# A nanobody against an SMI1/KNR4 family protein

## The starting interface

We begin with a nanobody whose three binding loops, CDR1, CDR2 and CDR3, sit against an SMI1/KNR4 family protein. Every structure and binding effect here is inferred by computation, and none has been observed in an experiment.

Here is the target: MAKHNKSAMYKLNYKLVLRIIRDYFLIIKLPKDYTDYLAQTEVFFGETDFEFGGYFELEPLENIEEFNKDIQTGIYAPGFIAFGSDGGGEILAFDKSGKIYLLPLIGMSLNDAILIASSWHEFEQHILNP

And here is the starting binder: QVQLVETGGGLVQAGGSLRLSCVASGGTSDINSMGWFRQAPGKERDFVAGITFVRGITYYQDSVKGRFTISRDNAKNTVYLQMNSLKPEDTAVYYCKAIVKTGRGPLSFDDVWGRGTLVTVSS

The predicted pose of the binder on its target:
Amino acid sequence: MAKHNKSAMYKLNYKLVLRIIRDYFLIIKLPKDYTDYLAQTEVFFGETDFEFGGYFELEPLENIEEFNKDIQTGIYAPGFIAFGSDGGGEILAFDKSGKIYLLPLIGMSLNDAILIASSWHEFEQHILNP
Amino acid sequence: QVQLVETGGGLVQAGGSLRLSCVASGGTSDINSMGWFRQAPGKERDFVAGITFVRGITYYQDSVKGRFTISRDNAKNTVYLQMNSLKPEDTAVYYCKAIVKTGRGPLSFDDVWGRGTLVTVSS
């Protein structure tokens, strides 16, 4: 159970992949309305009334970089930053303009992104408080 | 732990059909999606089709849309790939993949792969 497998760490391609992921986060920043929300909330899950929204879970801000590294968003969906999931095989991600999409974990590709909100502000308005 | 076994590969003439099956066993309640990938000789493993388990949304590579159909039988923990109108360029080893939610630390998922089944499409 070694997350940093030694056999993969010395390959040149691995080093390039790590640099691409790091540069991705330096170029794409989380929207301010979302980081403001995270700074003021203790609620990291809920439901929305969007047709494709439903249940959602949010990654804490300190975990966003590791989350995207683990699911390799920077490789399979460049220009997106994942920030949550629906618990059912899709992740929630911002594009460069701050729109929110669902992306499938299996076979993640830009071509399969489903737009669900134009901003975090819009997404937040659809959250159903239990 | 989740294990995947593929069946249904074989030799078929162009224009023909095959149905692949992937049976999941082990901790199958943790699977959130399954799909098919393929690897042709000398090529990288490429996505073919996927299905998510809660919403049932299906996803396809553009080159197989309209010809391939992924489906799921929850009662048998089985995912199928119906391949119609097969072409020689569909020749590959087809791998089943599952995405499994883990209980470790931050929200995380593991990949589980089957051993693959060979599909050969002759002209």

Residues are numbered sequentially along each chain, without an antibody numbering scheme, and mutations are always in the binder.

Look first at the target's I106, a hydrophobic loop residue surrounded by the binder's S33, F37, F47, K97 and I99. CDR2 lies along the target's glycine-rich stretch from D86 to E90. In CDR3, K101 forms a salt bridge with target E57, and the backbone of L107 hydrogen-bonds to target E59. Each candidate is made from the running best, which at first is this design.

## CDR2, CDR3 and the acidic surface

Our first candidate, V54K, is predicted to bind more tightly than the start. The valine rests against target G88. Lysine keeps that contact and reaches the backbone of target D86 with a hydrogen bond, while binder R104 picks up target F45. A long, positive hydrogen-bond donor plausibly suits this acidic neighbourhood, and we carry K54 forward.

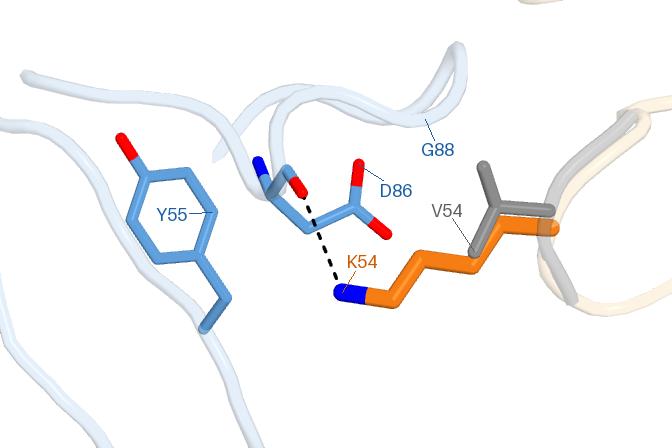
V54K is shown with the old side chain in gray, the new one in orange, and target Y55, D86 and G88 in blue. Only one of the repeated predictions is pictured each time, with dashes for its possible hydrogen bonds; some don't hold up in repeat predictions, and the text doesn't count them.

The K101R change seems to hurt predicted binding. Both side chains form a salt bridge with target E57, so the local contacts don't explain it. Elsewhere, binder L107 loses touch with target E66, which may mean that the bulkier arginine nudges CDR3. We keep the lysine.

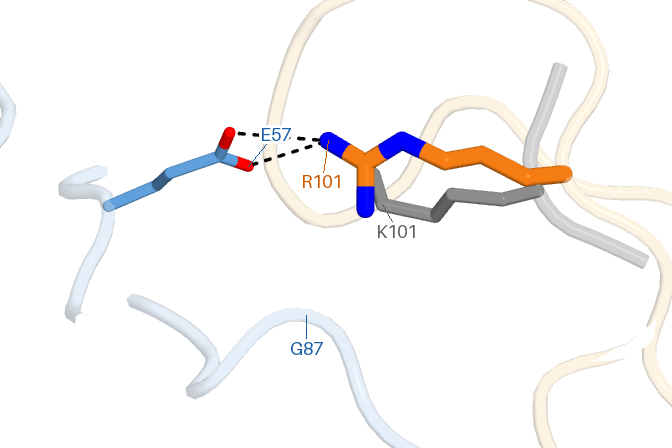
K101R appears beside target E57 and G87.

With the running best as the baseline, L107V lowers the modelled affinity. The leucine spans target E59, E66, F67 and D70, whereas valine reaches only E59 and F67. Binder R104 also leaves target F45. Valine is still hydrophobic, but it is probably too short to cover this patch, so leucine stays.

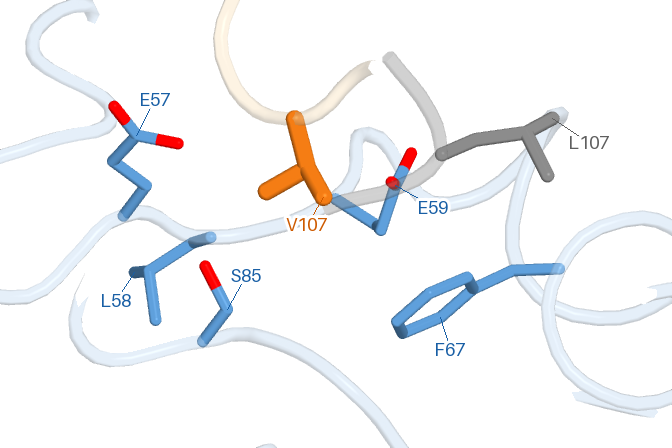
L107V is drawn near target E57, E59 and F67, with the old binder laid onto the new pose.

## Around I106 and the glycine-rich loop

In the G35S variant, predicted recognition of the target is far poorer than in the running best. The glycine only grazes target I106, and with serine the binder cannot be placed reliably at all. We have no new contacts to read, but one inference is that there is no room here even for a small side chain.

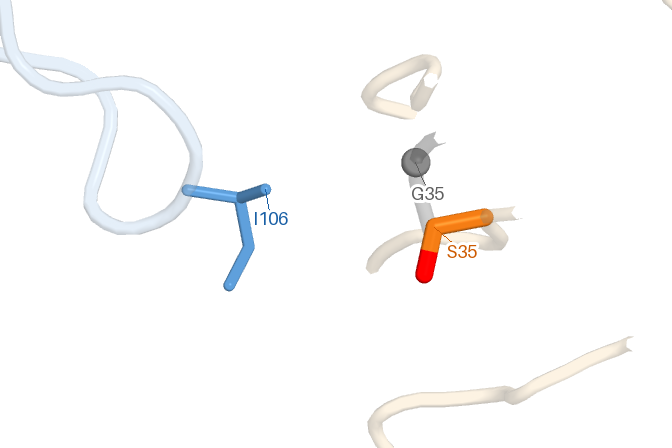
G35S is shown with target I106.

Computed binding strength for the candidate combining N32S, S33W and Y59A seems far lower than for the running best. Serine 32 still touches target G88 but lacks the asparagine's hydrogen bond to the G87 backbone. Tryptophan 33 settles against target I106, while binder K97 loses that contact. Alanine 59 meets target G107, giving up the tyrosine's hold on P104 and D112. Losing that broad ring is a plausible cost, though we cannot separate the three mutations.

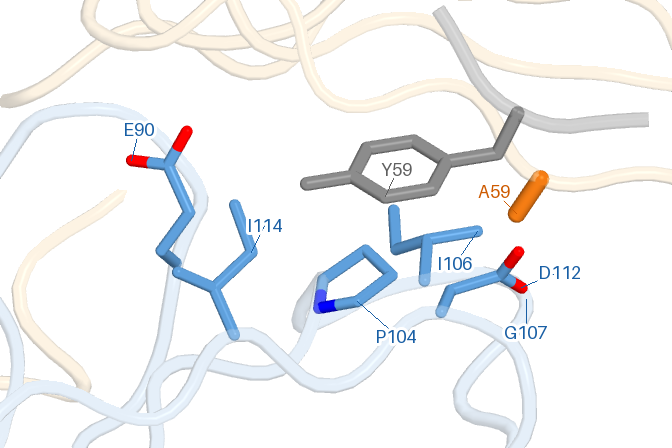
Y59A is shown among target E90, P104, G107 and D112.

Next come F53L, R55N and K97I together, and the prediction is a looser binder than the running best. Position 53 loses its faint contact with target G88, and isoleucine 97 lies against target I106 as the lysine did. Binder R55 has salt bridges to target D86 and E90 and a hydrogen bond to the F52 backbone; asparagine merely brushes F52 and D86. The binder also loses the F37 contact with target I106 and the T52 hydrogen bond to target E90. New contacts from its I57 and Y59 apparently don't make up the difference.

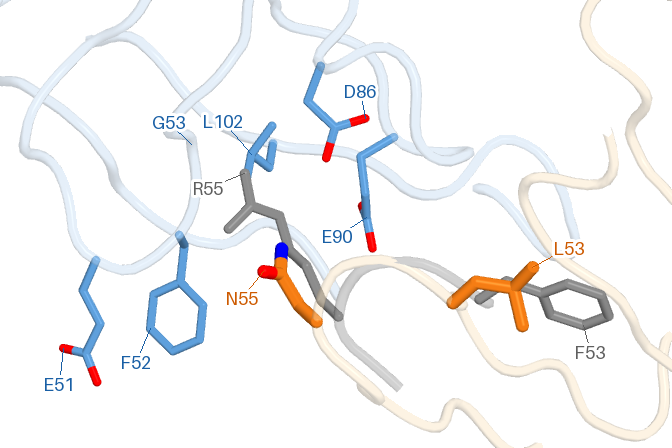
R55N and F53L appear with target F52, D86 and E90.

The combination of M34F, T52S and R55P seems to hurt predicted binding badly. Position 34 hardly meets target I106 either way. Serine 52 keeps the hydrogen bond to target E90 but, lacking threonine's methyl group, no longer nestles against G89 and E90. Proline 55 makes none of the arginine's contacts and may also constrain the CDR2 backbone. Any of these could contribute, and the running best still carries only V54K.

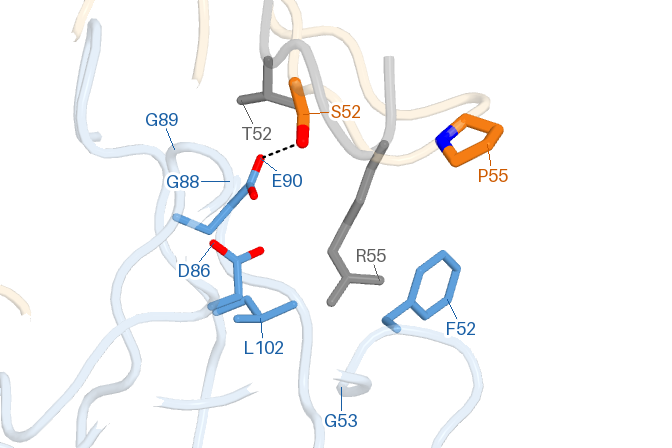
T52S and R55P are drawn against target F52, D86, G89 and E90.

Taking the running best as the baseline, N32V, S33A and P106T together raise the predicted affinity. Valine 32 trades a hydrogen bond to target G87 for contact across G88 and G89, and alanine 33 sits against target I106, which serine only skimmed. Binder F53 and K54 gain backbone-to-backbone hydrogen bonds with target G88. Glycines leave their backbone exposed, so a close fit against this loop may be what pays.

Notice the price, though. Proline 106 covers a broad patch that includes target E57, F67 and S85, while threonine just brushes E59 and N63, and several other CDR3 contacts go too. We can credit only the set, and all three mutations go forward.

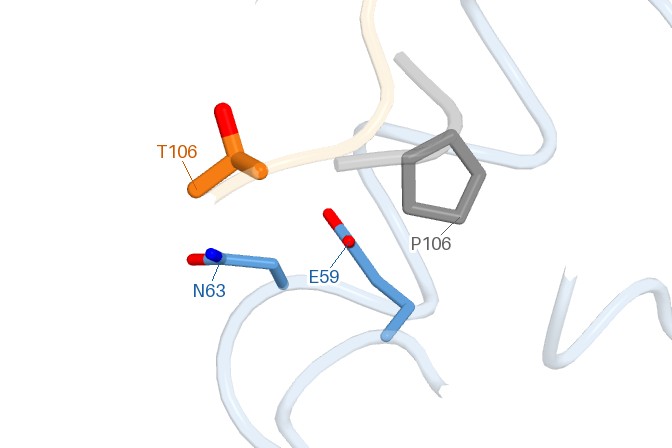
P106T is shown near target E59 and N63, with the old binder laid onto the new pose.

In the variant with G50M and T52R, modelled recognition is far poorer than in the running best. Glycine 50 lies at the edge of target I106, and threonine 52 fits against target G89 and hydrogen-bonds to E90. After the mutations, no dependable pose emerges. Arginine beside a glutamate might sound attractive, but two long side chains probably crowd this space.

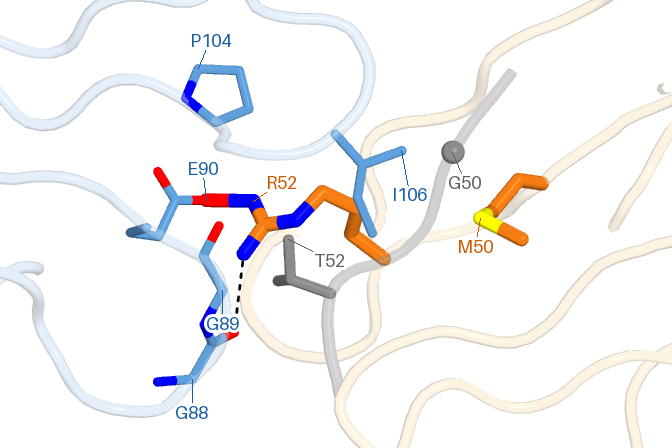
T52R and G50M appear with target G89, E90, P104 and I106.

## CDR3 at the helix, CDR2 around E90

Predicted binding strength for the candidate with I99L, T106L and L107R seems far lower than for the running best. Leucine 99 keeps target L105 but lets go of I106. Leucine 106 takes up target E59, G84 and S85, all previously held by binder L107. Arginine 107 forms salt bridges with E66 and D70 on the target's helix, but the backbone hydrogen bond to E59 is gone. The pose shifts, binder A33 leaves target I106, and both backbone bonds to target G88 disappear. The new charge pairs seem to come at the expense of the central fit.

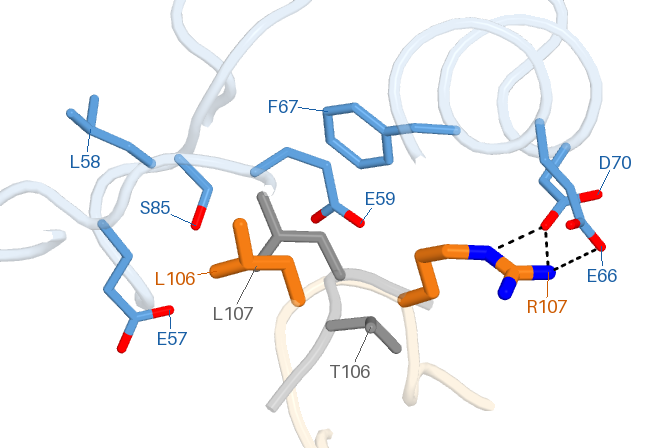
L107R and T106L are shown with target E59, E66, F67, D70 and S85.

F53Y with G105D gives a binder predicted to be on par with the running best. Position 53 bonds to target G88 through its backbone, which tyrosine does just as phenylalanine does, and position 105 only grazes target P60 in either form. Binder R55 loses some contact with target D86 and E90, at no evident cost. We adopt neither mutation.

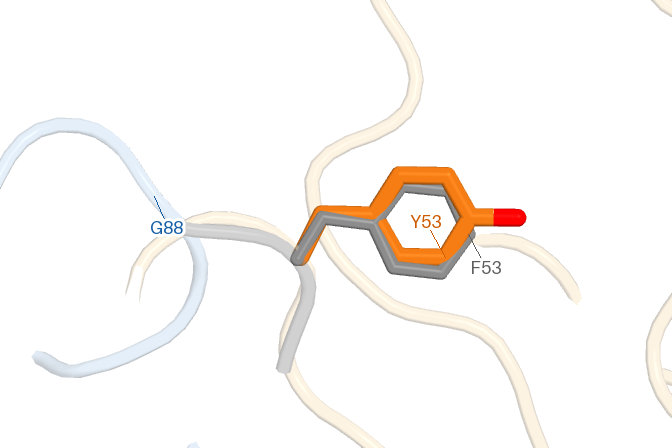
F53Y is drawn beside target G88.

The combined G35F, T52K and Y59P change seems to do great harm to predicted binding. It adds bulk beside target I106, replaces the threonine that bonds to target E90, and removes the tyrosine that spans target E90, P104 and D112. The resulting pose is too uncertain to interpret. Crowding would fit the earlier results with G35S and T52R, but we cannot single out a cause.

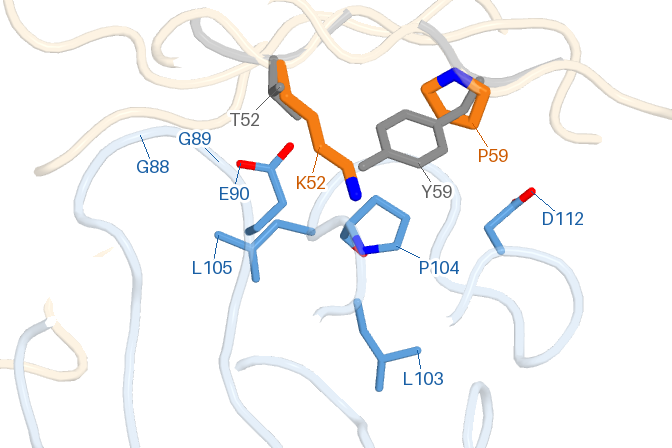
T52K and Y59P appear near target E90, P104 and D112, with the variant laid onto the earlier design's pose.

Against the running best, R55Q with S108K raises the computed affinity. Glutamine 55 gives up the arginine's salt bridges to target D86 and E90, yet it hydrogen-bonds to D86 and rests on F52, more than asparagine or proline manages there. Serine 108 has no lasting contact, whereas lysine pairs with target E66 and D70. Binder I57 and Y59 also gain contacts, while K54 loses its bond to target D86.

Here the binder reaches the helix's acidic pair with its own L107 still in place, which may be the advantage. Neither mutation is tested alone, and we carry both forward.

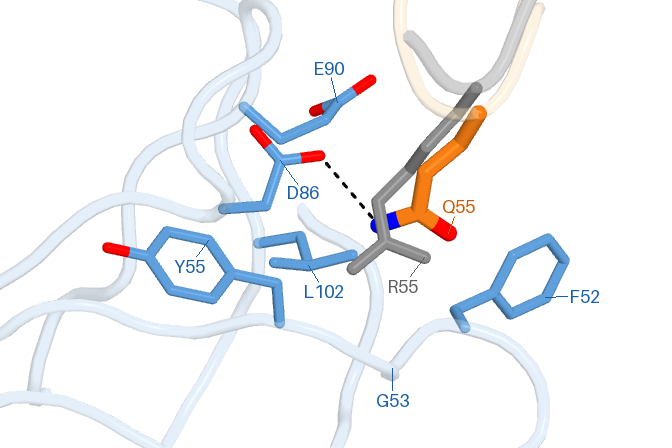
R55Q is shown with target F52, D86, E90 and L102.

## The surfaces around I114 and L105

In the I57M variant, predicted recognition is about equal to that of the running best. Methionine keeps the isoleucine's contacts with target F52 and I114 and drops the one with E90. Either hydrophobic side chain seems able to cover this spot, and isoleucine stays.

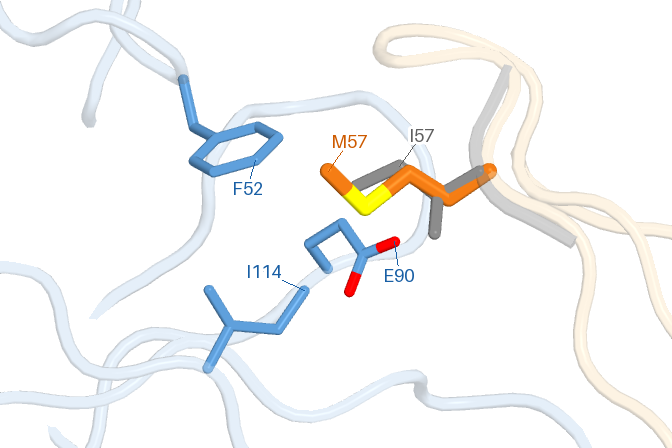
I57M appears among target F52, E90 and I114.

Modelled binding strength for Y59D with F109R seems far lower than for the running best. Aspartate 59 loses the tyrosine's contacts with target E90 and P104 and puts a negative charge next to target D112. Arginine 109 exchanges the phenylalanine's contact with target L105 for a salt bridge to D70. The binder shifts, and despite some new contacts it loses both backbone-to-backbone bonds with target G88. Charge repulsion and lost aromatic contact are both reasonable suspects.

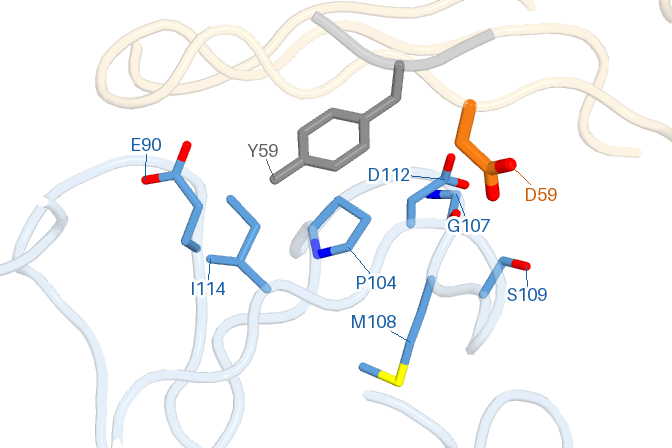
Y59D is drawn with target E90, P104 and D112.

I57T with F109W yields a binder expected to be looser than the running best. Threonine 57 loses target F52 and only skims E90 and I114. Tryptophan 109 keeps target L105 and adds F67, I71 and S85, so touching more residues is no guarantee of a gain. Since methionine is tolerated at 57, the smaller, polar threonine may be the liability, although the tryptophan could share the blame.

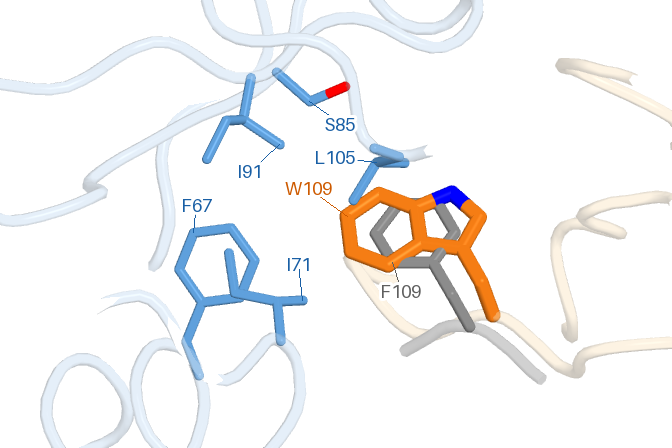
F109W is shown against target F67, I71, S85 and L105.

## The interface as a whole

The overall best design carries N32V, S33A, V54K, R55Q, P106T and S108K. It is predicted to bind far better than the start, and its interface is modelled with confidence.

Here is its sequence: QVQLVETGGGLVQAGGSLRLSCVASGGTSDIVAMGWFRQAPGKERDFVAGITFKQGITYYQDSVKGRFTISRDNAKNTVYLQMNSLKPEDTAVYYCKAIVKTGRGTLKFDDVWGRGTLVTVSS

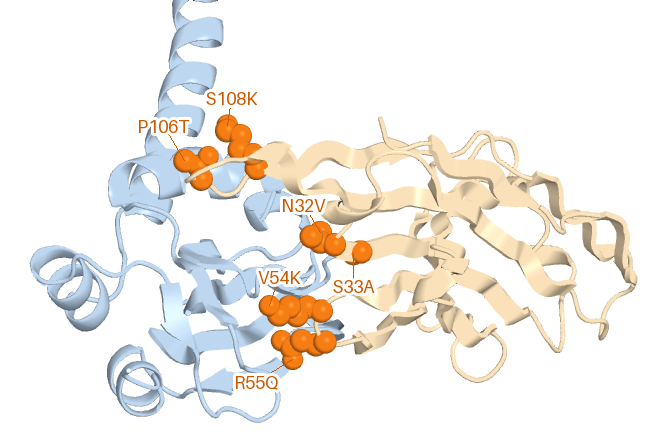
The whole final complex shows the target in pale blue and the binder in pale orange, with side chains that differ from the start as orange spheres.

So what does this target want? The predictions favor a close, nonpolar enclosure for its L105 and I106, supplied by binder A33, F37, F47, I99, F109 and, presumably through its hydrocarbon stem, K97. At the target's glycine-rich loop, they favor a compact residue such as valine at binder position 32, backbone hydrogen bonds from 53 and 54, and lysine at 54. The rest of CDR2 does best with a small hydroxyl-bearing threonine at 52, a polar side chain at 55 long enough to reach target D86, a hydrophobic residue at 57 and tyrosine at 59. In CDR3, the favored arrangement is leucine at 107, with lysines at 101 and 108 facing the target's acidic residues.

The predictions argue against enlarging binder G35 or shortening L107. With less certainty, because the mutations come in groups, they also argue against bulk at 50 and 52, proline at 55 or 59, and negative charge beside target D112. They favor added positive charge where it reaches an acidic patch and leaves the central fit intact.